# A minibinder against methylmalonyl-CoA epimerase

The starting design is a helical, 63-residue minibinder that lays its first two helices against methylmalonyl-CoA/ethylmalonyl-CoA epimerase from Chloroflexota. All structures here are modelled, and every statement about binding is a prediction drawn from them, not a measurement.

Target sequence: MTPPSDAARIAHEHRLGRIHHVALVVRDLEGALGFYRDILGLPVELVQAIPEDRVTIAFLPVDDTKIELVQPTDDMTGVARFLASKGEGFHHICFEVPHLADTLTRLAIDGVELIDSVPRKGAEGPVAFLHPRSCRGVLVELIEAPGGPSWGALGY

Starting design: MKSDEEEFYDLQLKAYDLAKENGYSPLLALFTMMYFTDDLEALKEFLEIGDVDKYFEIQEKRR

Predicted complex (target, then binder):
């Protein structure tokens, strides 16, 4: 079996490509755009309702990454209203990786707790979340870079 | 004995799973999971009630 130092070296050689996005939970997307778009001057790439996720999102590019504003929109329950009223702010950071399934396997071997042990379909590509315990309380997402093997497996 | 922080992390994934069992999309389940930040007692109450919509209806009525 390969020593842990060799596995760590191999993982380093498949380093993260970039920060793909930083996701912020907002109570009022129009109001948030009033700050991020109109005051800070960030362009808006996309504003999209995603009914199956009960959110509306906006992507605001910043160089080669983006800010993702997420407004929960499920008026049928108190969850969206309660979460928005209590918890505006940072939700998660997403890093891009070339081979998501391999990365998840390596992280699990290294003792990282996973919310998603295998890639699943996300809006912009294959994704998986790590457990905040292993990430010092931060919710970390990984997304597979375009052209990676999970794209075909998940029917993109 | 586990600290409150370690118990919180142990229970945190159960909140995610409960939300998925209650029909929430993965994204809403993550919002539900992260709602309980460092509030272990609220997290325990949520898991004891076992119904996501009912828990939040109760909280809304308390406001």
């Amino acid at each position: 079996m390969t020593p842990p130092s060799d596995a760590a070296r191999i993982a380093h050689e498949h380093r993260l490509g970039r920060i793909h996005h930083v996701a912020l939970v907002v109570r009022d997307l129009e109001g948030a755009l009033g700050f991020y778009r109109d005051i800070l001057g960030l362009p808006v790439e996309l504003v999209q309702a995603i009914p199956e996720d009960r959110v509306t999102i906006a992507f605001l590019p910043v160089d080669d990454t983006k800010i993702e504003l997420v407004q929960p929109t499920d008026d049928m329950t108190g969850v969206a209203r309660f979460l928005a009223s209590k918890g505006e702010g940072f939700h998660h950071i997403c890093f891009e990786v070339p081979h998501l399934a391999d990365t998840l396997t390596r992280l699990a071997i290294d003792g990282v707790e996973l919310i998603d042990s295998v890639p699943r379909k996300g809006a912009e590509g294959p994704v998986a979340f790590l457990h905040p315990r292993s990430c010092r309380g931060v919710l970390v997402e990984l997304i597979e870079a375009p052209g990676g093997p999970s794209w075909g497996a998940l029917g993109y | 004995m586990k600290s409150d922080e370690e118990e919180f992390y142990d229970l945190q994934l159960k909140a995610y799973d409960l939300a998925k069992e209650n029909g929430y999309s993965p994204l809403l389940a993550l919002f539900t999971m992260m709602y309980f930040t460092d509030d272990l007692e609220a997290l325990k109450e949520f898991l004891e009630i076992g119904d996501v919509d009912k828990y939040f209806e109760i909280q809304e009525k308390r406001r």

On binder helix 1, Tyr9 rests against target His131, Pro132 and Arg133, Asp10 forms a salt bridge with that arginine, and Leu13 and Tyr16 cover target Ile115. Helix 2 supplies a hydrophobic face, with Leu30 against target Phe129 and Leu139, and Phe31 against target Val25 and His91. Each variant is built on the current lead, initially this design, and every change is in the binder.

## 1. Position 53

With leucine in place of binder Asp53, the variant is predicted to bind more weakly. This helix 4 aspartate has no stable target contact, and the variant cannot be placed reliably, so the contacts offer no explanation.

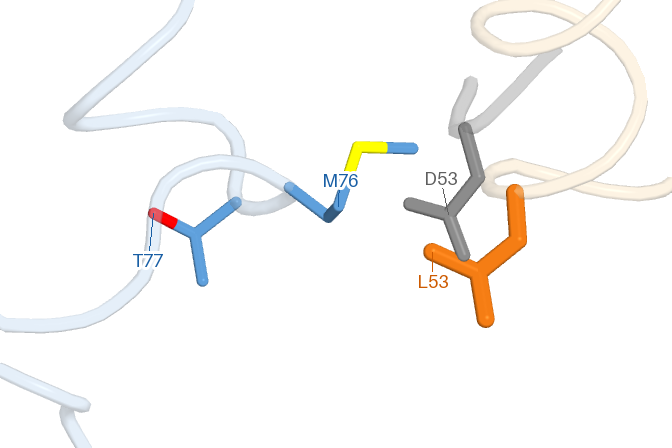
Leucine (orange) in place of binder Asp53 (gray), with target Met76 and Thr77 (blue). Each close-up shows one of several predicted models, with close polar atoms joined by dashes; the description keeps to bonds found in a majority of the models.

## 2. Positions 13, 24 and 31

Phenylalanine in place of Leu13, arginine in place of Tyr24 and tyrosine in place of Phe31 together weaken predicted binding. In the lead, Leu13 and Phe31 pack against the target, while loop residue Tyr24 grazes target Arg54 and Thr77. Burying a hydroxyl at position 31 may be costly, but with three changes and an uncertain pose, none can be singled out.

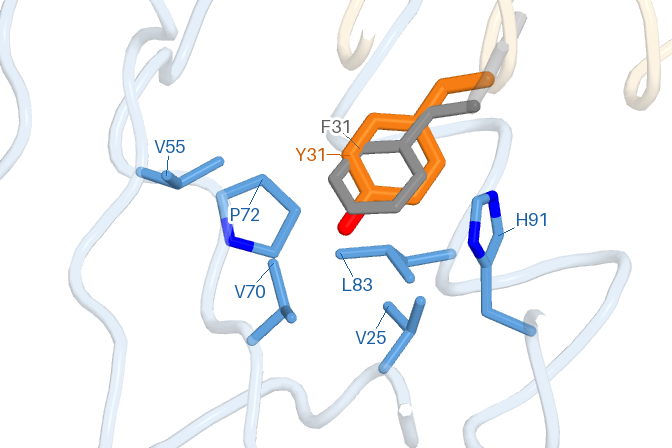
Tyrosine in place of Phe31, with target Val25, Val70 and His91.

## 3. Position 56

Isoleucine in place of Phe56 gives a variant predicted to bind more tightly, which becomes the current lead. The phenylalanine has no lasting partner, whereas isoleucine reaches from helix 4 to target Val79 and Phe82. Binder Leu28 also gains target Val79, and binder Tyr35 and Thr37 form hydrogen bonds to target Ser85 and Lys86, respectively. The smaller side chain may let the binder settle against this target helix.

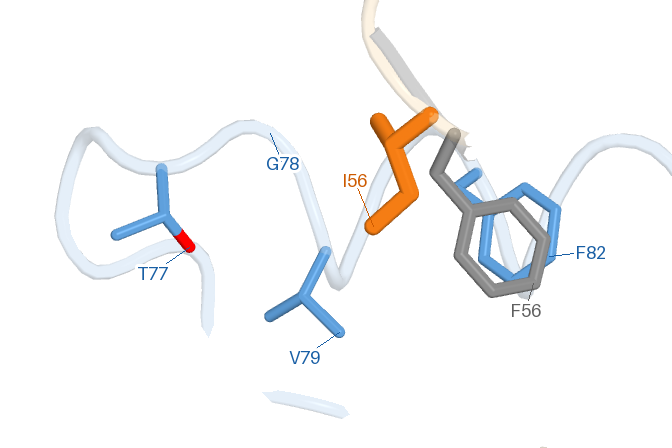
Isoleucine in place of Phe56, with target Val79 and Phe82.

## 4. Position 27

Methionine in place of Leu27 tightens predicted binding and is carried forward. This helix 2 position keeps its contact with target Asp53 and trades target Val55 for Phe129. A flexible, unbranched chain plausibly reaches the aromatic ring more easily.

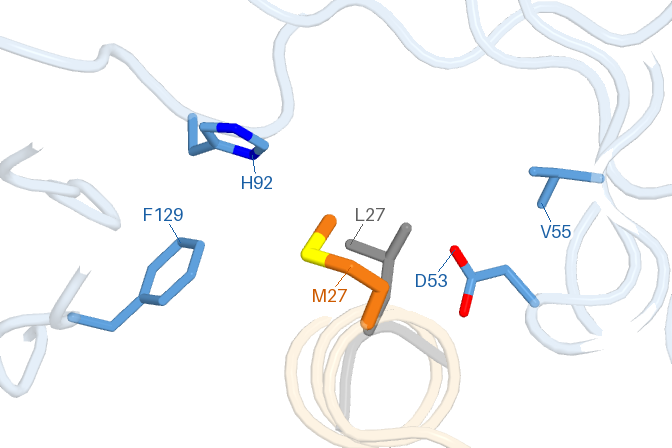
Methionine in place of Leu27, with target Asp53, Val55 and Phe129.

## 5. Position 60

The variant with asparagine in place of Glu60 is predicted to bind more weakly. Glu60, on helix 4, forms a salt bridge with target Arg81, while the shorter, neutral asparagine finds no steady partner. That loss probably contributes, as may the lost hydrogen bond from binder Tyr35 to target Ser85.

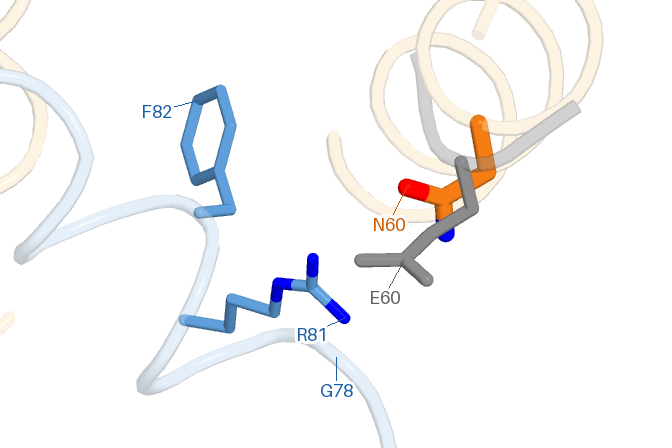
Asparagine in place of Glu60, with target Arg81 and Phe82.

## 6. Positions 13, 28 and 56

With lysine in place of Leu13, asparagine in place of Leu28 and phenylalanine in place of Ile56, the design is predicted to bind more tightly. All three pass into the current lead, restoring the original residue at 56.

The binder shifts. Where Leu28 lay against target Asp53, Arg54 and Val79, Asn28 hydrogen-bonds to the backbone of target Asp53, Gly78 and Val79. Lys13 keeps target Ile115 but loses His131, and Phe56 meets target Arg81 instead of Gly78, Val79 and Phe82. An amide suits exposed backbone, though this variant cannot separate the three contributions.

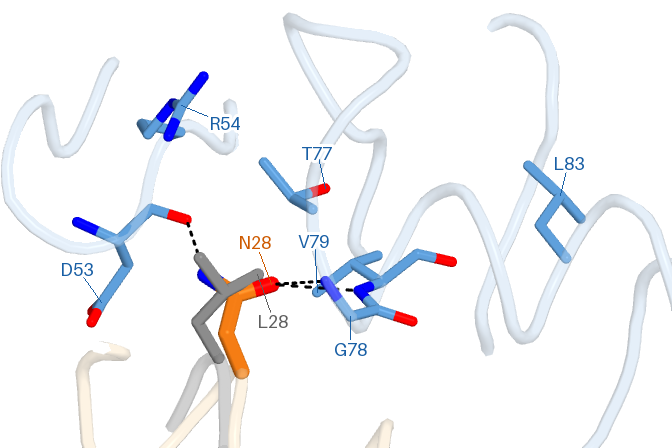
Asparagine in place of Leu28, with target Asp53, Gly78 and Val79.

## 7. Position 13

Phenylalanine in place of Lys13 makes predicted binding far weaker. The ring retains target Ile115 and adds His131, but neighbouring binder Gln12 loses target Pro132. Its bulk may disturb the seating of helix 1, although the contacts hardly explain so large a drop.

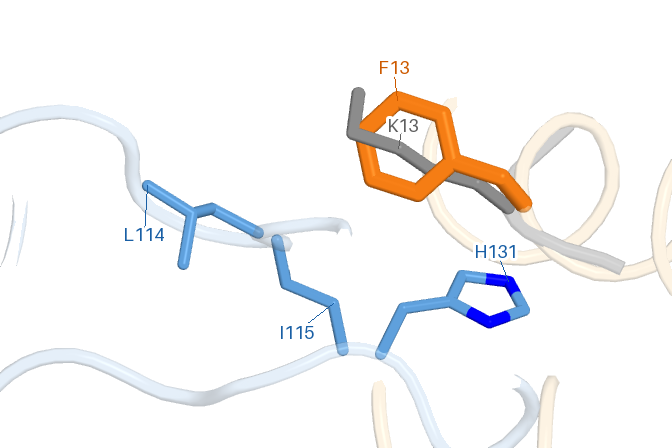
Phenylalanine in place of Lys13, with target Ile115 and His131.

## 8. Position 24

With alanine in place of Tyr24, the variant is predicted to bind more tightly and becomes the current lead. The tyrosine touches target Thr77 and hydrogen-bonds to target Arg81; alanine makes no persistent contact. Lost contacts do not explain a gain, though a smaller residue might ease crowding at this loop.

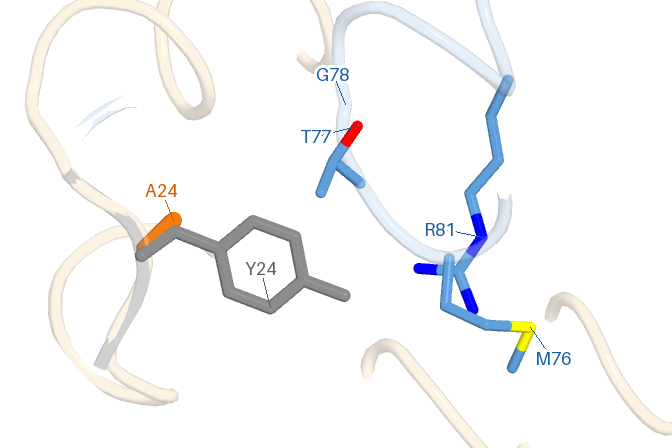
Alanine in place of Tyr24, with target Thr77 and Arg81.

## 9. Positions 6, 34 and 35

A variant carrying aspartate in place of Glu6, isoleucine in place of Met34 and phenylalanine in place of Tyr35 is predicted to bind far more weakly. Asp6 gains a salt bridge to target Arg133, and Phe35 adds target Phe82 and Lys86. However, Ile34 misses target Leu139, which methionine reaches, and binder Tyr9 and Thr37 lose backbone hydrogen bonds to target Arg133 and Lys86. These losses may outweigh the gains.

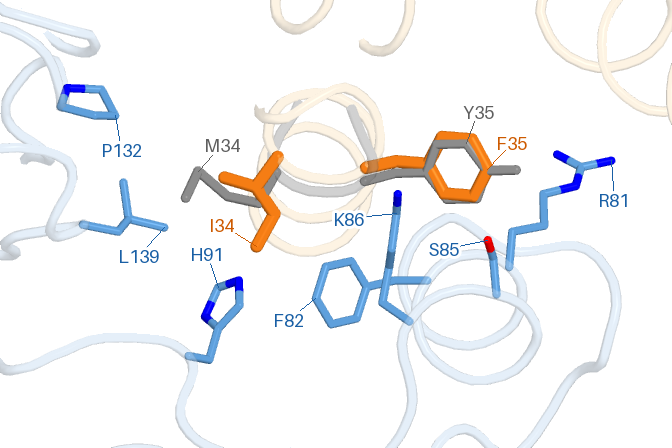
Phenylalanine in place of Tyr35 and isoleucine in place of Met34, with target Phe82, Lys86 and Leu139.

## 10. Positions 9, 32 and 35

Aspartate in place of Tyr9, valine in place of Thr32 and tryptophan in place of Tyr35 leave predicted binding far weaker. In the lead, Tyr9 spans target His131 to Arg133, Thr32 brushes target Gly78, and Tyr35 lies on target Arg81 and Ser85. No dependable pose emerges for the variant, so losing the Tyr9 ring is only one plausible cause.

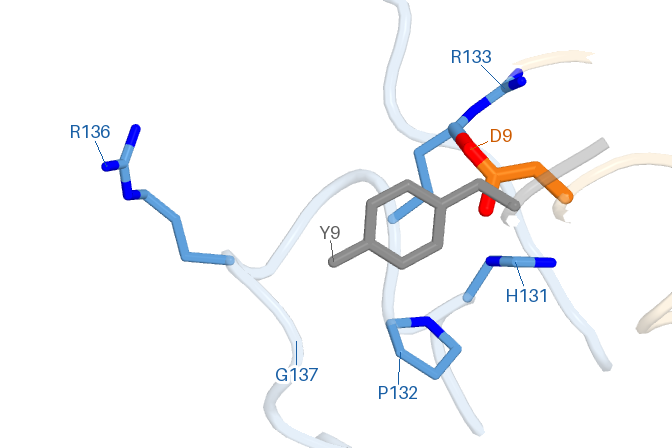
Aspartate in place of Tyr9, with target His131, Pro132 and Arg133.

## 11. Positions 10, 32 and 35

With glutamate in place of Asp10, valine in place of Thr32 and threonine in place of Tyr35, the design is predicted to bind far more weakly. Glu10 keeps the charge but loses the salt bridge to target Arg133, suggesting that length matters. Thr35 only skims the target helix that tyrosine covers, and position 32 remains marginal. Either loss could contribute.

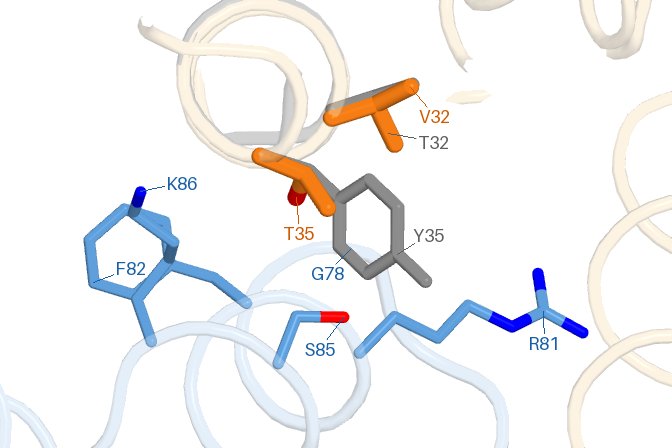
Threonine in place of Tyr35 and valine in place of Thr32, with target Gly78, Arg81 and Ser85.

## 12. Positions 6, 10 and 31

Combining glycine in place of Glu6, glutamate in place of Asp10 and leucine in place of Phe31 greatly weakens predicted binding. The lead's Phe31 fills a pocket formed by target Val25, Gly78, Val79, Phe82 and His91. Leucine may underfill it, glycine may loosen helix 1, and glutamate may pair poorly with target Arg133. Without a trustworthy pose, these remain inferences.

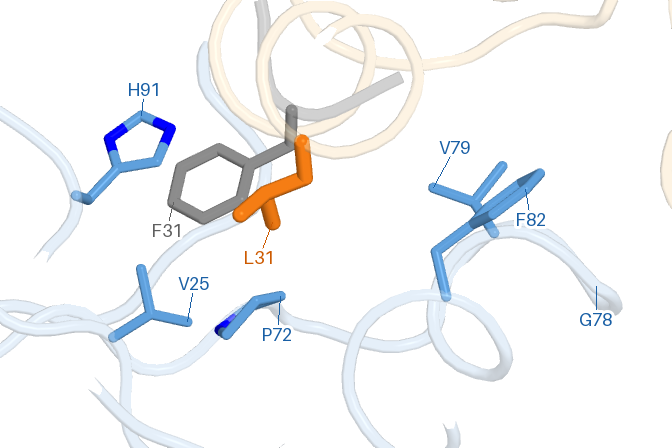
Leucine in place of Phe31, with target Val25, Phe82 and His91.

## 13. Position 30

With phenylalanine in place of Leu30, the variant is predicted to bind about as tightly as the current lead, which keeps leucine. Both side chains meet target Phe129 and Leu139, and the ring adds target Ile115. This hydrophobic patch seems to tolerate extra bulk without rewarding it.

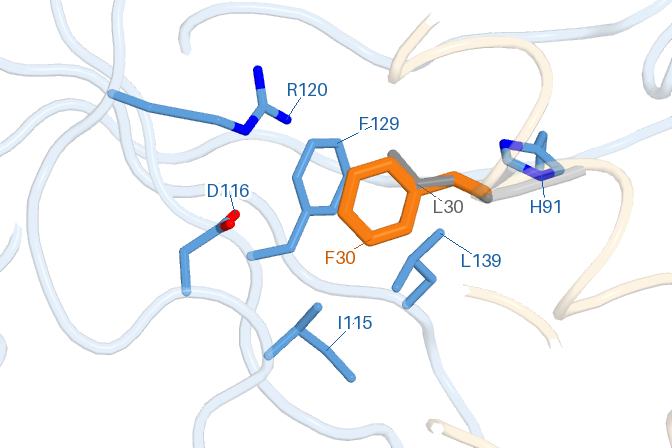
Phenylalanine in place of Leu30, with target Ile115, Phe129 and Leu139.

## 14. Position 10

Phenylalanine in place of Asp10 yields a variant predicted to bind far more weakly. The salt bridge to target Arg133 disappears, and the ring finds no replacement. Binder Tyr9 loses its backbone hydrogen bond to that arginine, and both Tyr9 and Gln12 leave target Pro132. The charge pair probably anchors this stretch of helix 1.

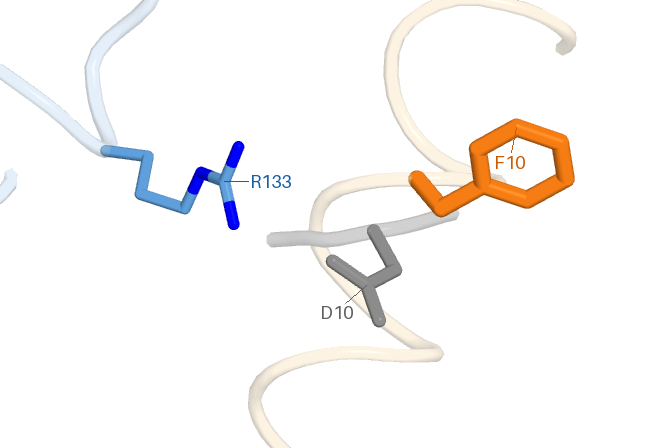
Phenylalanine in place of Asp10, with target Arg133.

## 15. Position 28

Threonine in place of Asn28 weakens predicted binding. Asparagine hydrogen-bonds to target Thr77 and the backbone of target Asp53, Gly78 and Val79, while threonine makes only glancing contact. Polarity alone appears insufficient without the amide's reach and geometry.

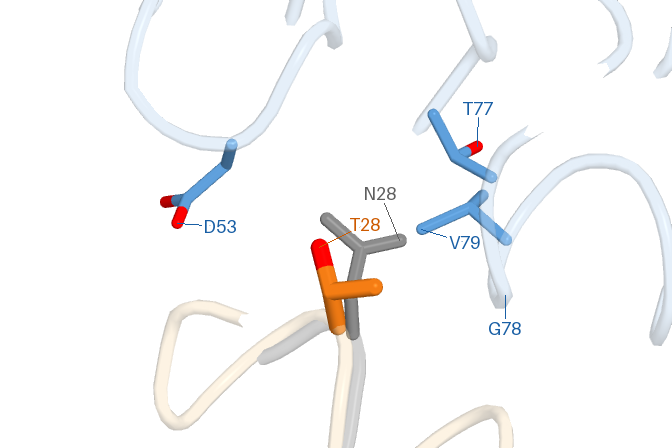
Threonine in place of Asn28, with target Asp53, Thr77, Gly78 and Val79.

## 16. Positions 9, 27 and 35

With tryptophan in place of both Tyr9 and Met27, and leucine in place of Tyr35, the variant is predicted to bind far more weakly. Trp9 loses target His131 and the backbone hydrogen bonds that tyrosine makes. Trp27 exchanges target Val55 and Val79 for Val70 and His92, while Leu35 leaves target Arg81 and Ser85 for Lys86. The larger rings may fit poorly, but no change is isolated.

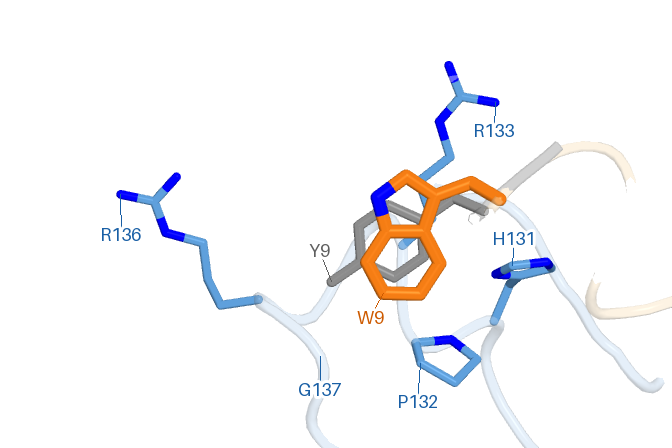
Tryptophan in place of Tyr9, with target His131, Pro132 and Arg133.

## What the target wants

The best design is variant 8, predicted to bind far more tightly than the start, with a confidently modelled interface. It differs from the start by Lys13, Ala24, Met27 and Asn28.

Final design: MKSDEEEFYDLQKKAYDLAKENGASPMNALFTMMYFTDDLEALKEFLEIGDVDKYFEIQEKRR

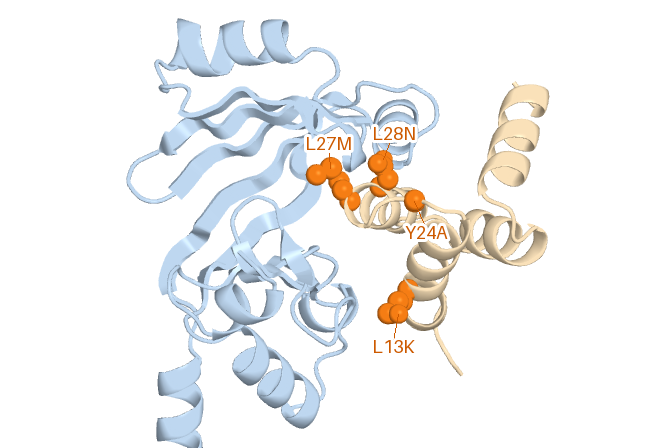
The final complex, with the target pale blue, the binder pale orange and side chains that differ from the start as orange spheres.

On helix 1, the predictions favor tyrosine at 9 and a short acidic side chain at 10, together holding target His131 to Arg133. Beside target Ile115, they prefer lysine to phenylalanine at 13.

On helix 2, they favor a hydrophobic core of flexible Met27 and Met34, aromatic Phe31, and leucine or phenylalanine at 30. At its edges, Asn28 offers an amide to the target backbone and Tyr35 covers target Arg81 and Ser85. The preferences at 9, 31, 34 and 35 are less certain because they rest on combined changes.

Elsewhere, the predictions favor a small residue at 24 and keeping helix 4's acidic residues, of which binder Asp53 pairs with target Arg81 in the final model. They argue against trading those charges or Asp10 for neutral residues, shortening Asn28, or adding bulk merely to touch more of the target.